# A minibinder for a Deinococcus PepSY domain-containing protein

Target sequence: MRTLLLALLLTVPLSVASAQGGRPPRPPPPPQTELAGFAEAAGYLVRARAIAAALSPGVPETQKTPGGPRLAVPLLYAGQPVARVFVDETGHLVPRGQEGFLATGKGLKAGAQATLKAQVSALTVSNLARVMGPQIHCYLLLNAQVVTELRFDRKTGALLEDRGPPGKDDQKGPGPGKP

Starting binder sequence: MTKEEKEEAKQELIRDFGDEYIEVSKGAKKNPKNYKELYELHKLQFKRMGKEFEKNGTPDLKEVFAEVVAEVKKEIQ

A model of the two together, with the target as the first chain:
Amino acid sequence: MRTLLLALLLTVPLSVASAQGGRPPRPPPPPQTELAGFAEAAGYLVRARAIAAALSPGVPETQKTPGGPRLAVPLLYAGQPVARVFVDETGHLVPRGQEGFLATGKGLKAGAQATLKAQVSALTVSNLARVMGPQIHCYLLLNAQVVTELRFDRKTGALLEDRGPPGKDDQKGPGPGKP
Amino acid sequence: MTKEEKEEAKQELIRDFGDEYIEVSKGAKKNPKNYKELYELHKLQFKRMGKEFEKNGTPDLKEVFAEVVAEVKKEIQ
């Protein structure tokens, strides 16, 4: 139960002020990693776990990356793409930061769809929530390794769509891409 | 706090924050590249928790957290 830890966190109002005054706000340096406060994280993590339990894999597609083409799969929540994972040709999820796999242009091998579905069903949510500018990120894990994240608008709490890298959907839509 | 309350608080902190850190730390020893992102975030989280308990914790809660840190470090060894 998180009550004891949340009670401690709720008694830290001046520490929040220290985040405003004791550390520099910085547009120039890259954003530093910041964790959401414990009470805020608890709320997002409950939601993230419910969402993760309802994810299903979408249609695999080749995605260009700086390391070469990779096979990507959107993760769907209620039919909407909300995350994106890389997979190998056998349907196994590739943890973030791994290298050495490239899409060959053939897509998934026979039988790989069942593996992919099982891998997605095995995703868990990290106990951390990270602040990324205007967003809260909750990490999806397989074997304690990050494979992707769910993103929430921090101001509204809305679960954000993940339509892939710029240019994929921007060329089609009349409206602007989302942030 | 009673002894039962301290033990419950210790177990809650281990469950909510310690267990994943232990697993990720063990994984990072074997495959540092695959676990680096989470490992660094968990270190940051425990450092932040320590600051919060030091600033705002009661003596009982500071003792509980010290025991959590000791147990987590022992499990990581």

Every structure and binding change described here is a computer prediction, and none has been measured.

## Positions along the binder's helices

Q: Would you keep the K10E and G27K design or drop it?

A: Drop it; predicted binding falls far below that of the starting design, which remains the running best. Neither helix 1 position has a steady hold on the target beforehand, and afterward the binder cannot be placed reliably. The contacts do not explain the loss.

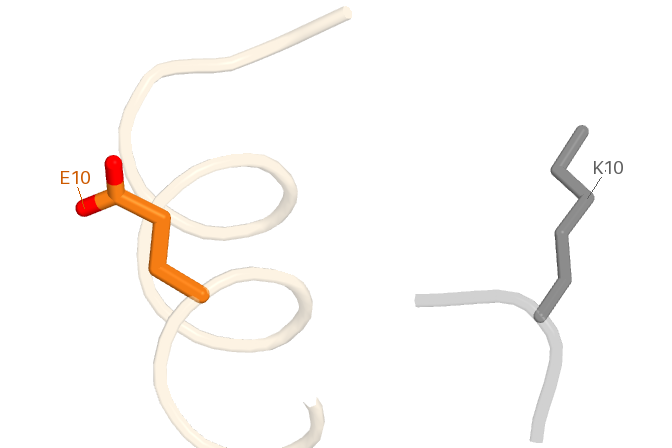
K10E is shown with the old side chain gray and the new one orange, while target residues, blue in these close-ups, are too distant to appear. Only one of the repeated predictions is pictured each time, with dashes for its possible hydrogen bonds; the text counts only contacts that most of the models share.

Q: Is the design with D16A and G27K expected to keep, gain or lose binding?

A: It is likely to lose binding, so the running best stands. Binder position 16 still hydrogen-bonds to target N127 through its backbone, and K27 now rests against target A144. However, binder E37 loses its salt bridge to target R96, and binder N34 its hydrogen bond to target Q145. Both designs with G27K lose ground, which casts suspicion on it without isolating it.

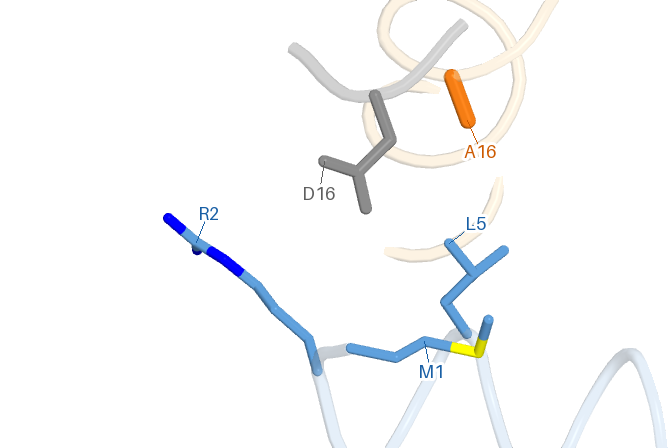
D16A is shown with target M1, R2 and L5.

Q: Would M49Y with I76L make the binder better?

A: Probably not; it looks far worse, and both replacements are discarded. Binder M49, in helix 2, lies against target F38, while I76, near the chain's end, has no lasting contact. The new design has no dependable binding position. A rigid, polar-tipped tyrosine may fit beside F38 less well than flexible methionine, though I76L could contribute.

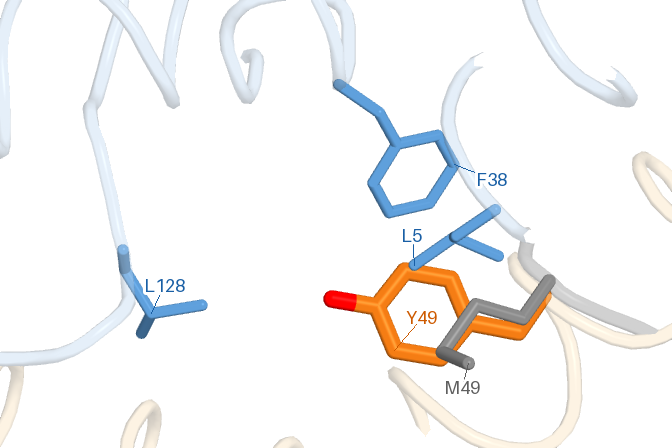
M49Y is shown with target L5, F38 and L128.

Q: Is E7N with K73E an upgrade?

A: No, more of a sidegrade, with predicted binding about the same. These positions, in helices 1 and 3, stay clear of steady target contact before and after, which probably explains why their charges can change. The starting design remains the running best.

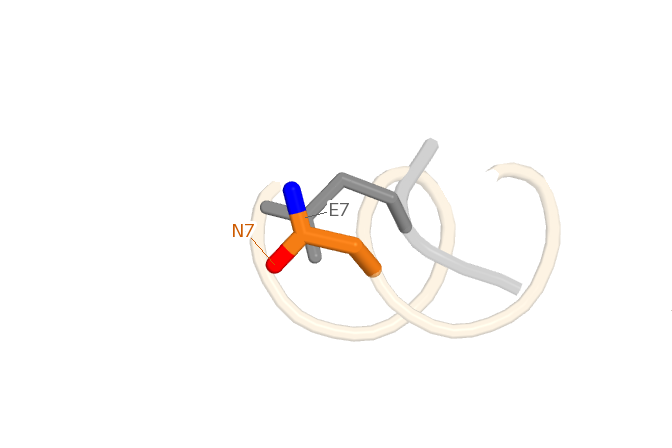
E7N is shown with no target residue close enough to draw.

## The binder's loops and their neighbors

Q: What do E23K and N34P do to affinity for the target?

A: They raise it in the prediction, and this design becomes the running best. Position 23, in helix 1, leans on target A144 as either glutamate or lysine. In the following loop, N34 touches target Q98 and hydrogen-bonds to target Q145, whereas P34 simply nestles against Q145. Binder Y35 now makes a hydrogen bond to Q145, and binder L41 reaches target L35. Proline may stiffen the loop and position Y35, but the two replacements share the credit.

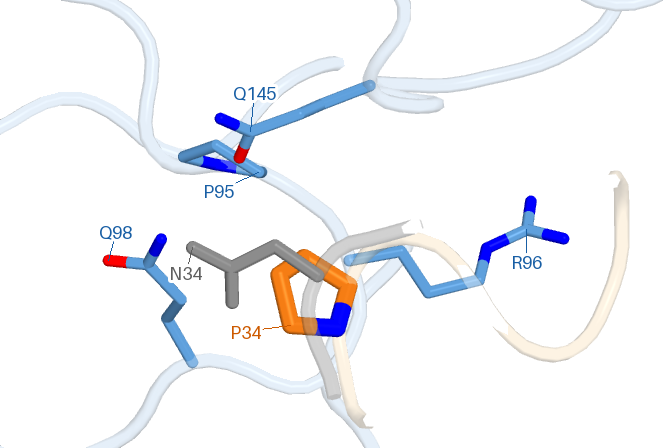
N34P is shown with target P95, R96, Q98 and Q145.

Q: Would you keep or drop a design with R48K and G57E?

A: Drop it; modelled binding suffers. Binder R48, in helix 2, lies along target L35 and F38 and hydrogen-bonds to the backbone of target A36. Lysine only grazes L35, suggesting that arginine's reach and multiple hydrogen-bond donors matter here. G57E also removes a faint contact with target L8 and may strain the binder's loop.

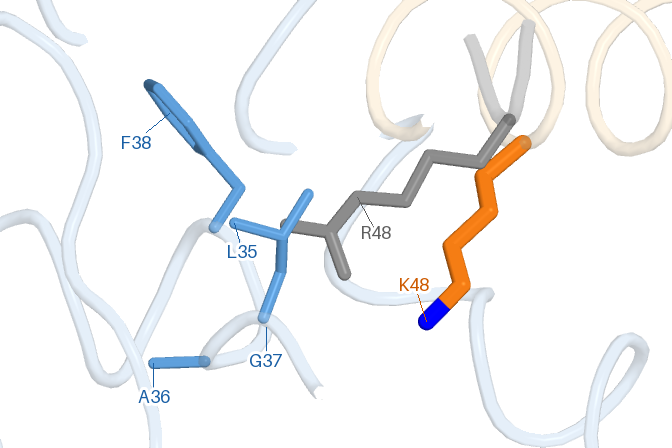
R48K is shown with target L35, A36, G37 and F38.

## Helix 1 and the nearby face of helix 2

Q: Should E7S with K10E keep, gain or lose binding?

A: It is likely to gain binding, and it becomes the running best, carrying E23K and N34P along. Position 7 stays out of contact, but E10 meets target F38, which K10 does not. The binder shifts: its L13 settles onto target F38 and A42, and its E12 leaves target R2 for a salt bridge with target R49.

Trading lysine for glutamate may ease helix 1's approach to that arginine. Yet K10E fares very poorly alongside G27K on the starting design, so any benefit depends on context, and E7S may play a part.

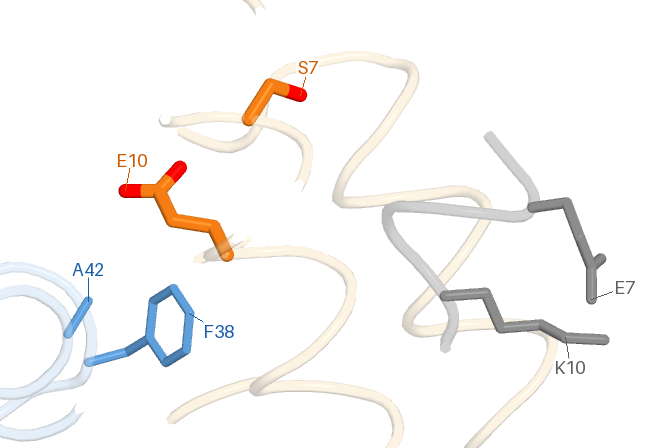
K10E and E7S are shown with target F38 and A42.

Q: Would K23A with L38E improve the binder?

A: Probably not; the prediction is worse, and neither is kept. Binder L38, in helix 2, covers target L141 and V146, while glutamate finds no stable partner. Position 23 leaves target A144 and merely brushes target L9. The binder moves, breaking the bridge from its E12 to target R49. A charge facing two nonpolar side chains is a plausible cause, though K23A may add to it.

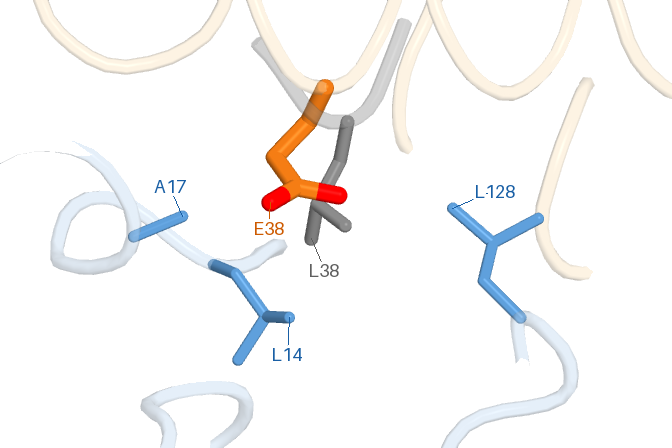
L38E is shown with target L14, A17 and L128.

Q: Is E10R with D16L an upgrade?

A: No, a predicted downgrade, so the running best is unchanged. R10 lacks E10's contact with target F38. L16 keeps the backbone hydrogen bond to target N127 but cannot reproduce the salt bridge that D16 now makes with target R49. Helix 1 slips toward target L5 and L9, and binder E12 loses R49 too. Together the replacements make helix 1 less acidic, which probably suits that arginine poorly.

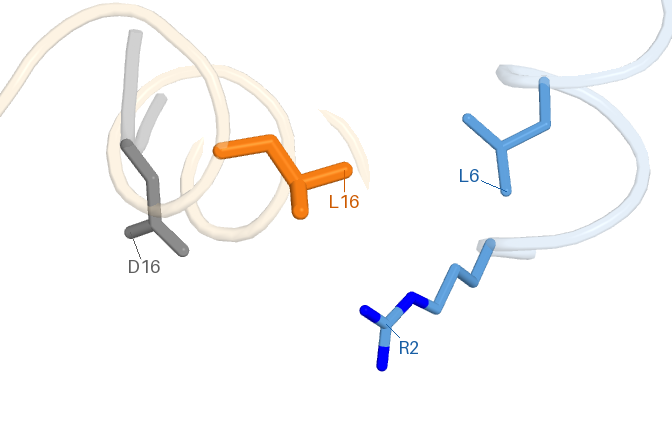
D16L is shown with target R2 and L6.

## Around target L35 and L128

Q: How do K36L and Q45F affect affinity?

A: They lower predicted affinity sharply and are not kept. Both sit in helix 2, where K36 has no regular target partner. Binder Q45 fits against target L35 and L128 and hydrogen-bonds to the backbone of target A36. The new design yields no trustworthy placement. Phenylalanine cannot make that bond and may be too bulky, so nonpolar neighbors need not call for a nonpolar replacement.

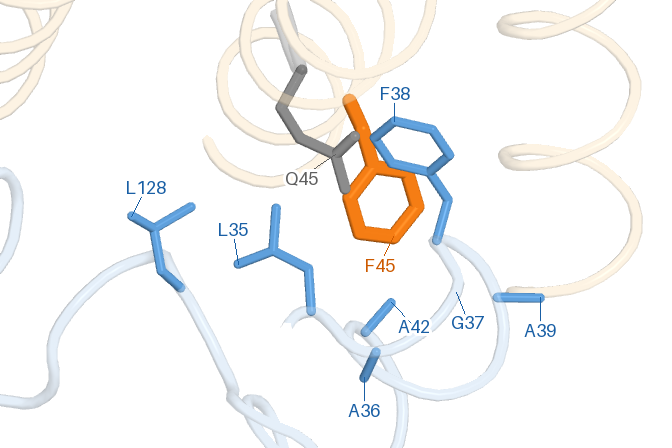
Q45F is shown with target L35, A36, G37, F38, A39, A42 and L128.

Q: Would you keep D16A with R48Q, or drop the pair?

A: Drop it; computed binding is weaker. A16 loses the salt bridge to target R49 and scarcely reaches target N127. Binder R48, which hydrogen-bonds to target T33 in the running best, becomes a glutamine resting on target L35. The links from binder E12 to target R49 and from binder Q45 to target A36 also vanish. Both helices lose polar anchors, and either loss could matter.

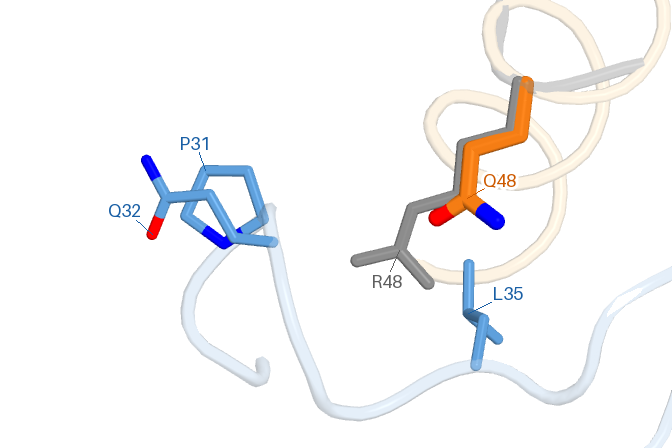
R48Q is shown with target P31, Q32 and L35.

Q: Is I14M with R48Q expected to keep, gain or lose binding?

A: It is likely to lose a great deal, and the running best stays. Binder I14, in helix 1, presses on target F38, but methionine hardly meets it. Q48 only skims target L35, and binder Q45 again loses its bond to target A36. This loss exceeds the one with D16A and R48Q, hinting that isoleucine's branched shape is valuable.

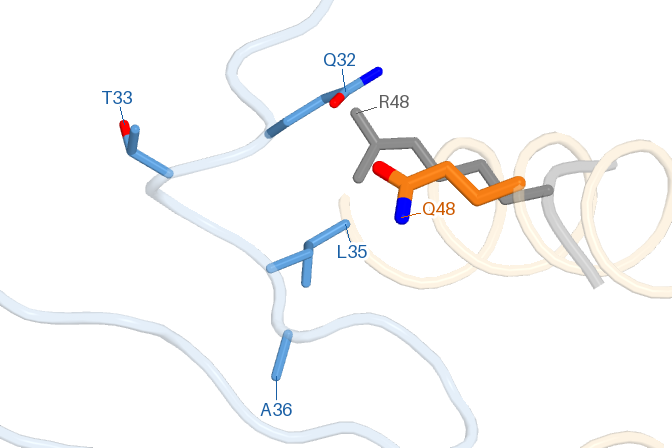
R48Q is shown with target Q32, T33, L35 and A36.

Q: Would Y35G with H42Y make a better binder?

A: Probably not; it is modelled as far worse and set aside. Binder Y35 lies across target A144 and Q145, hydrogen-bonding to Q145 and the backbone of target N143. Glycine gives all of this up and may loosen the loop. In helix 2, Y42 keeps histidine's contact with target L128 and adds a hydrogen bond to the backbone of target N127. The lost Y35 ring seems the likelier cause, although Y42 might crowd its neighbors.

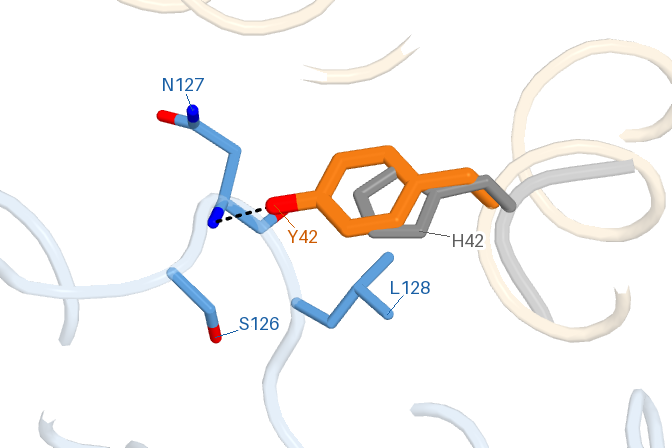
H42Y is shown with target S126, N127 and L128.

## Around target F38

Q: Is F17T with F53V an upgrade?

A: No, a large predicted downgrade, and neither is retained. Binder F17, in helix 1, covers target N127 and L128, which threonine can scarcely reach. V53, in helix 2, still touches target F38, as F53 does. Binder L13 loses target A42 and L45, and the bridge from binder E12 to target R49 breaks. Shrinking two aromatic side chains probably leaves the interface underfilled.

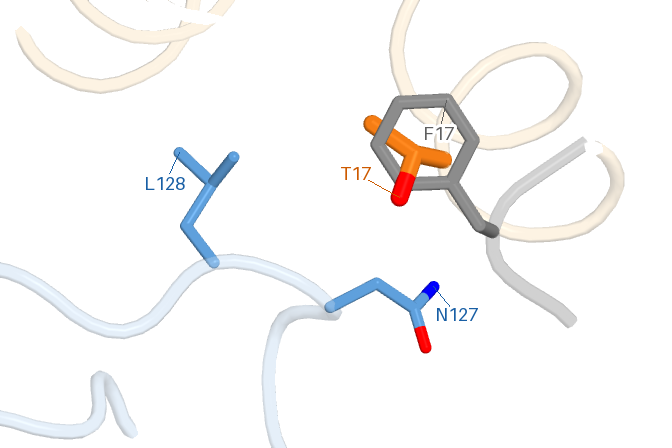
F17T is shown with target N127 and L128.

Q: What do K33V and F53L do to affinity?

A: They lower it greatly in the model, leaving the running best in place. Binder K33, in the loop, has no persistent contact, while F53 sits against target F38. With both replaced, no convincing binding arrangement emerges. Valine and leucine at 53 each accompany large losses, suggesting a need for the ring, though neither is tried alone.

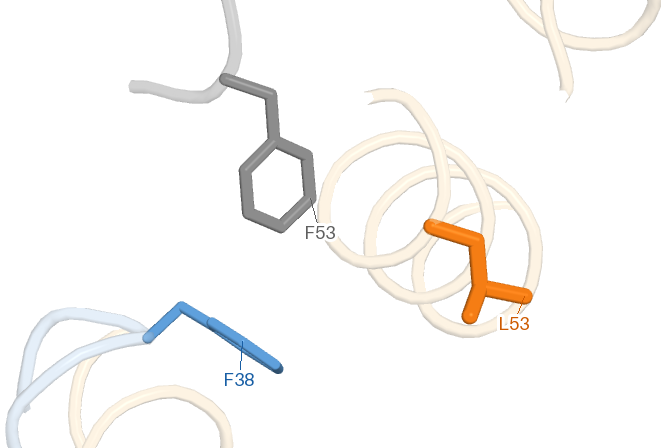
F53L is shown with target F38.

Q: Would you keep or drop E10N with K33S?

A: Drop it; predicted binding suffers badly. N10 still touches target F38, and S33 gains a hydrogen bond to the backbone of target G97, but binder E12 loses its bridge to target R49. These contacts hardly explain so large a loss. The charge at position 10 may matter, or K33 may have an unseen role, since both designs replacing it fall steeply.

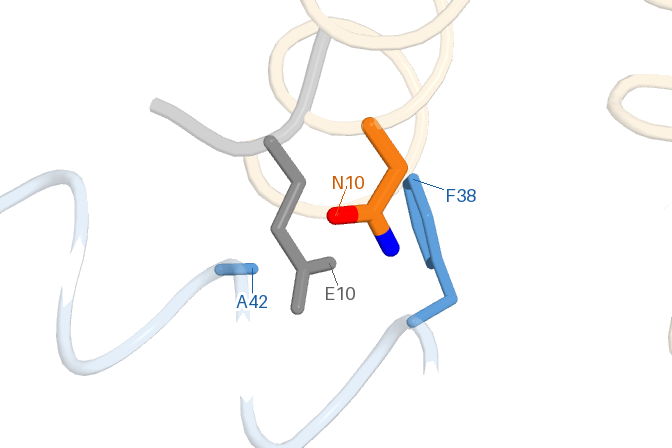
E10N is shown with target F38 and A42.

## The whole interface

The best design overall carries E7S, K10E, E23K and N34P. It is predicted to bind far better than the starting design, and its interface is modelled with confidence.

Final binder sequence: MTKEEKSEAEQELIRDFGDEYIKVSKGAKKNPKPYKELYELHKLQFKRMGKEFEKNGTPDLKEVFAEVVAEVKKEIQ

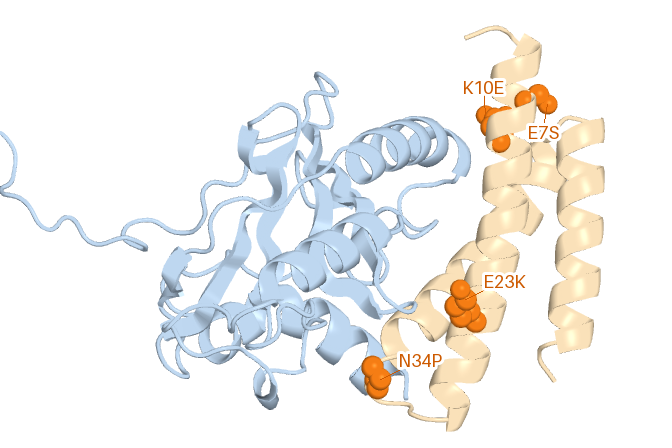
The final complex is shown with the target pale blue, the binder pale orange and the side chains that differ from the start as orange spheres.

Because replacements come in pairs, preferences at single positions are inferences. The predictions favor nonpolar cover for target F38 from binder L13, I14, M49 and an aromatic F53, along with a large F17 against target N127 and L128. They favor an acidic helix 1, with E10 beside target F38, E12 and D16 paired with target R49, and E20 hydrogen-bonded to target S126 and N127.

In helix 2, they favor nonpolar L38 against target L141 and V146, and L41 and L44 against target L35. Beside these, they favor hydrogen-bond donors: Q45 for the backbone of target A36 and long R48 for target T33. Around target A144 and Q145, they favor K23, a rigid P34 and the hydrogen-bonding ring of Y35.

The predictions argue against shrinking the binder's aromatic residues, adding rings at 45 or 49, placing a charge at 38, removing helix 1's acids at 10 and 16, or replacing R48. They also suggest caution with G27K and with replacing K33, even though neither position steadily touches the target in the running best.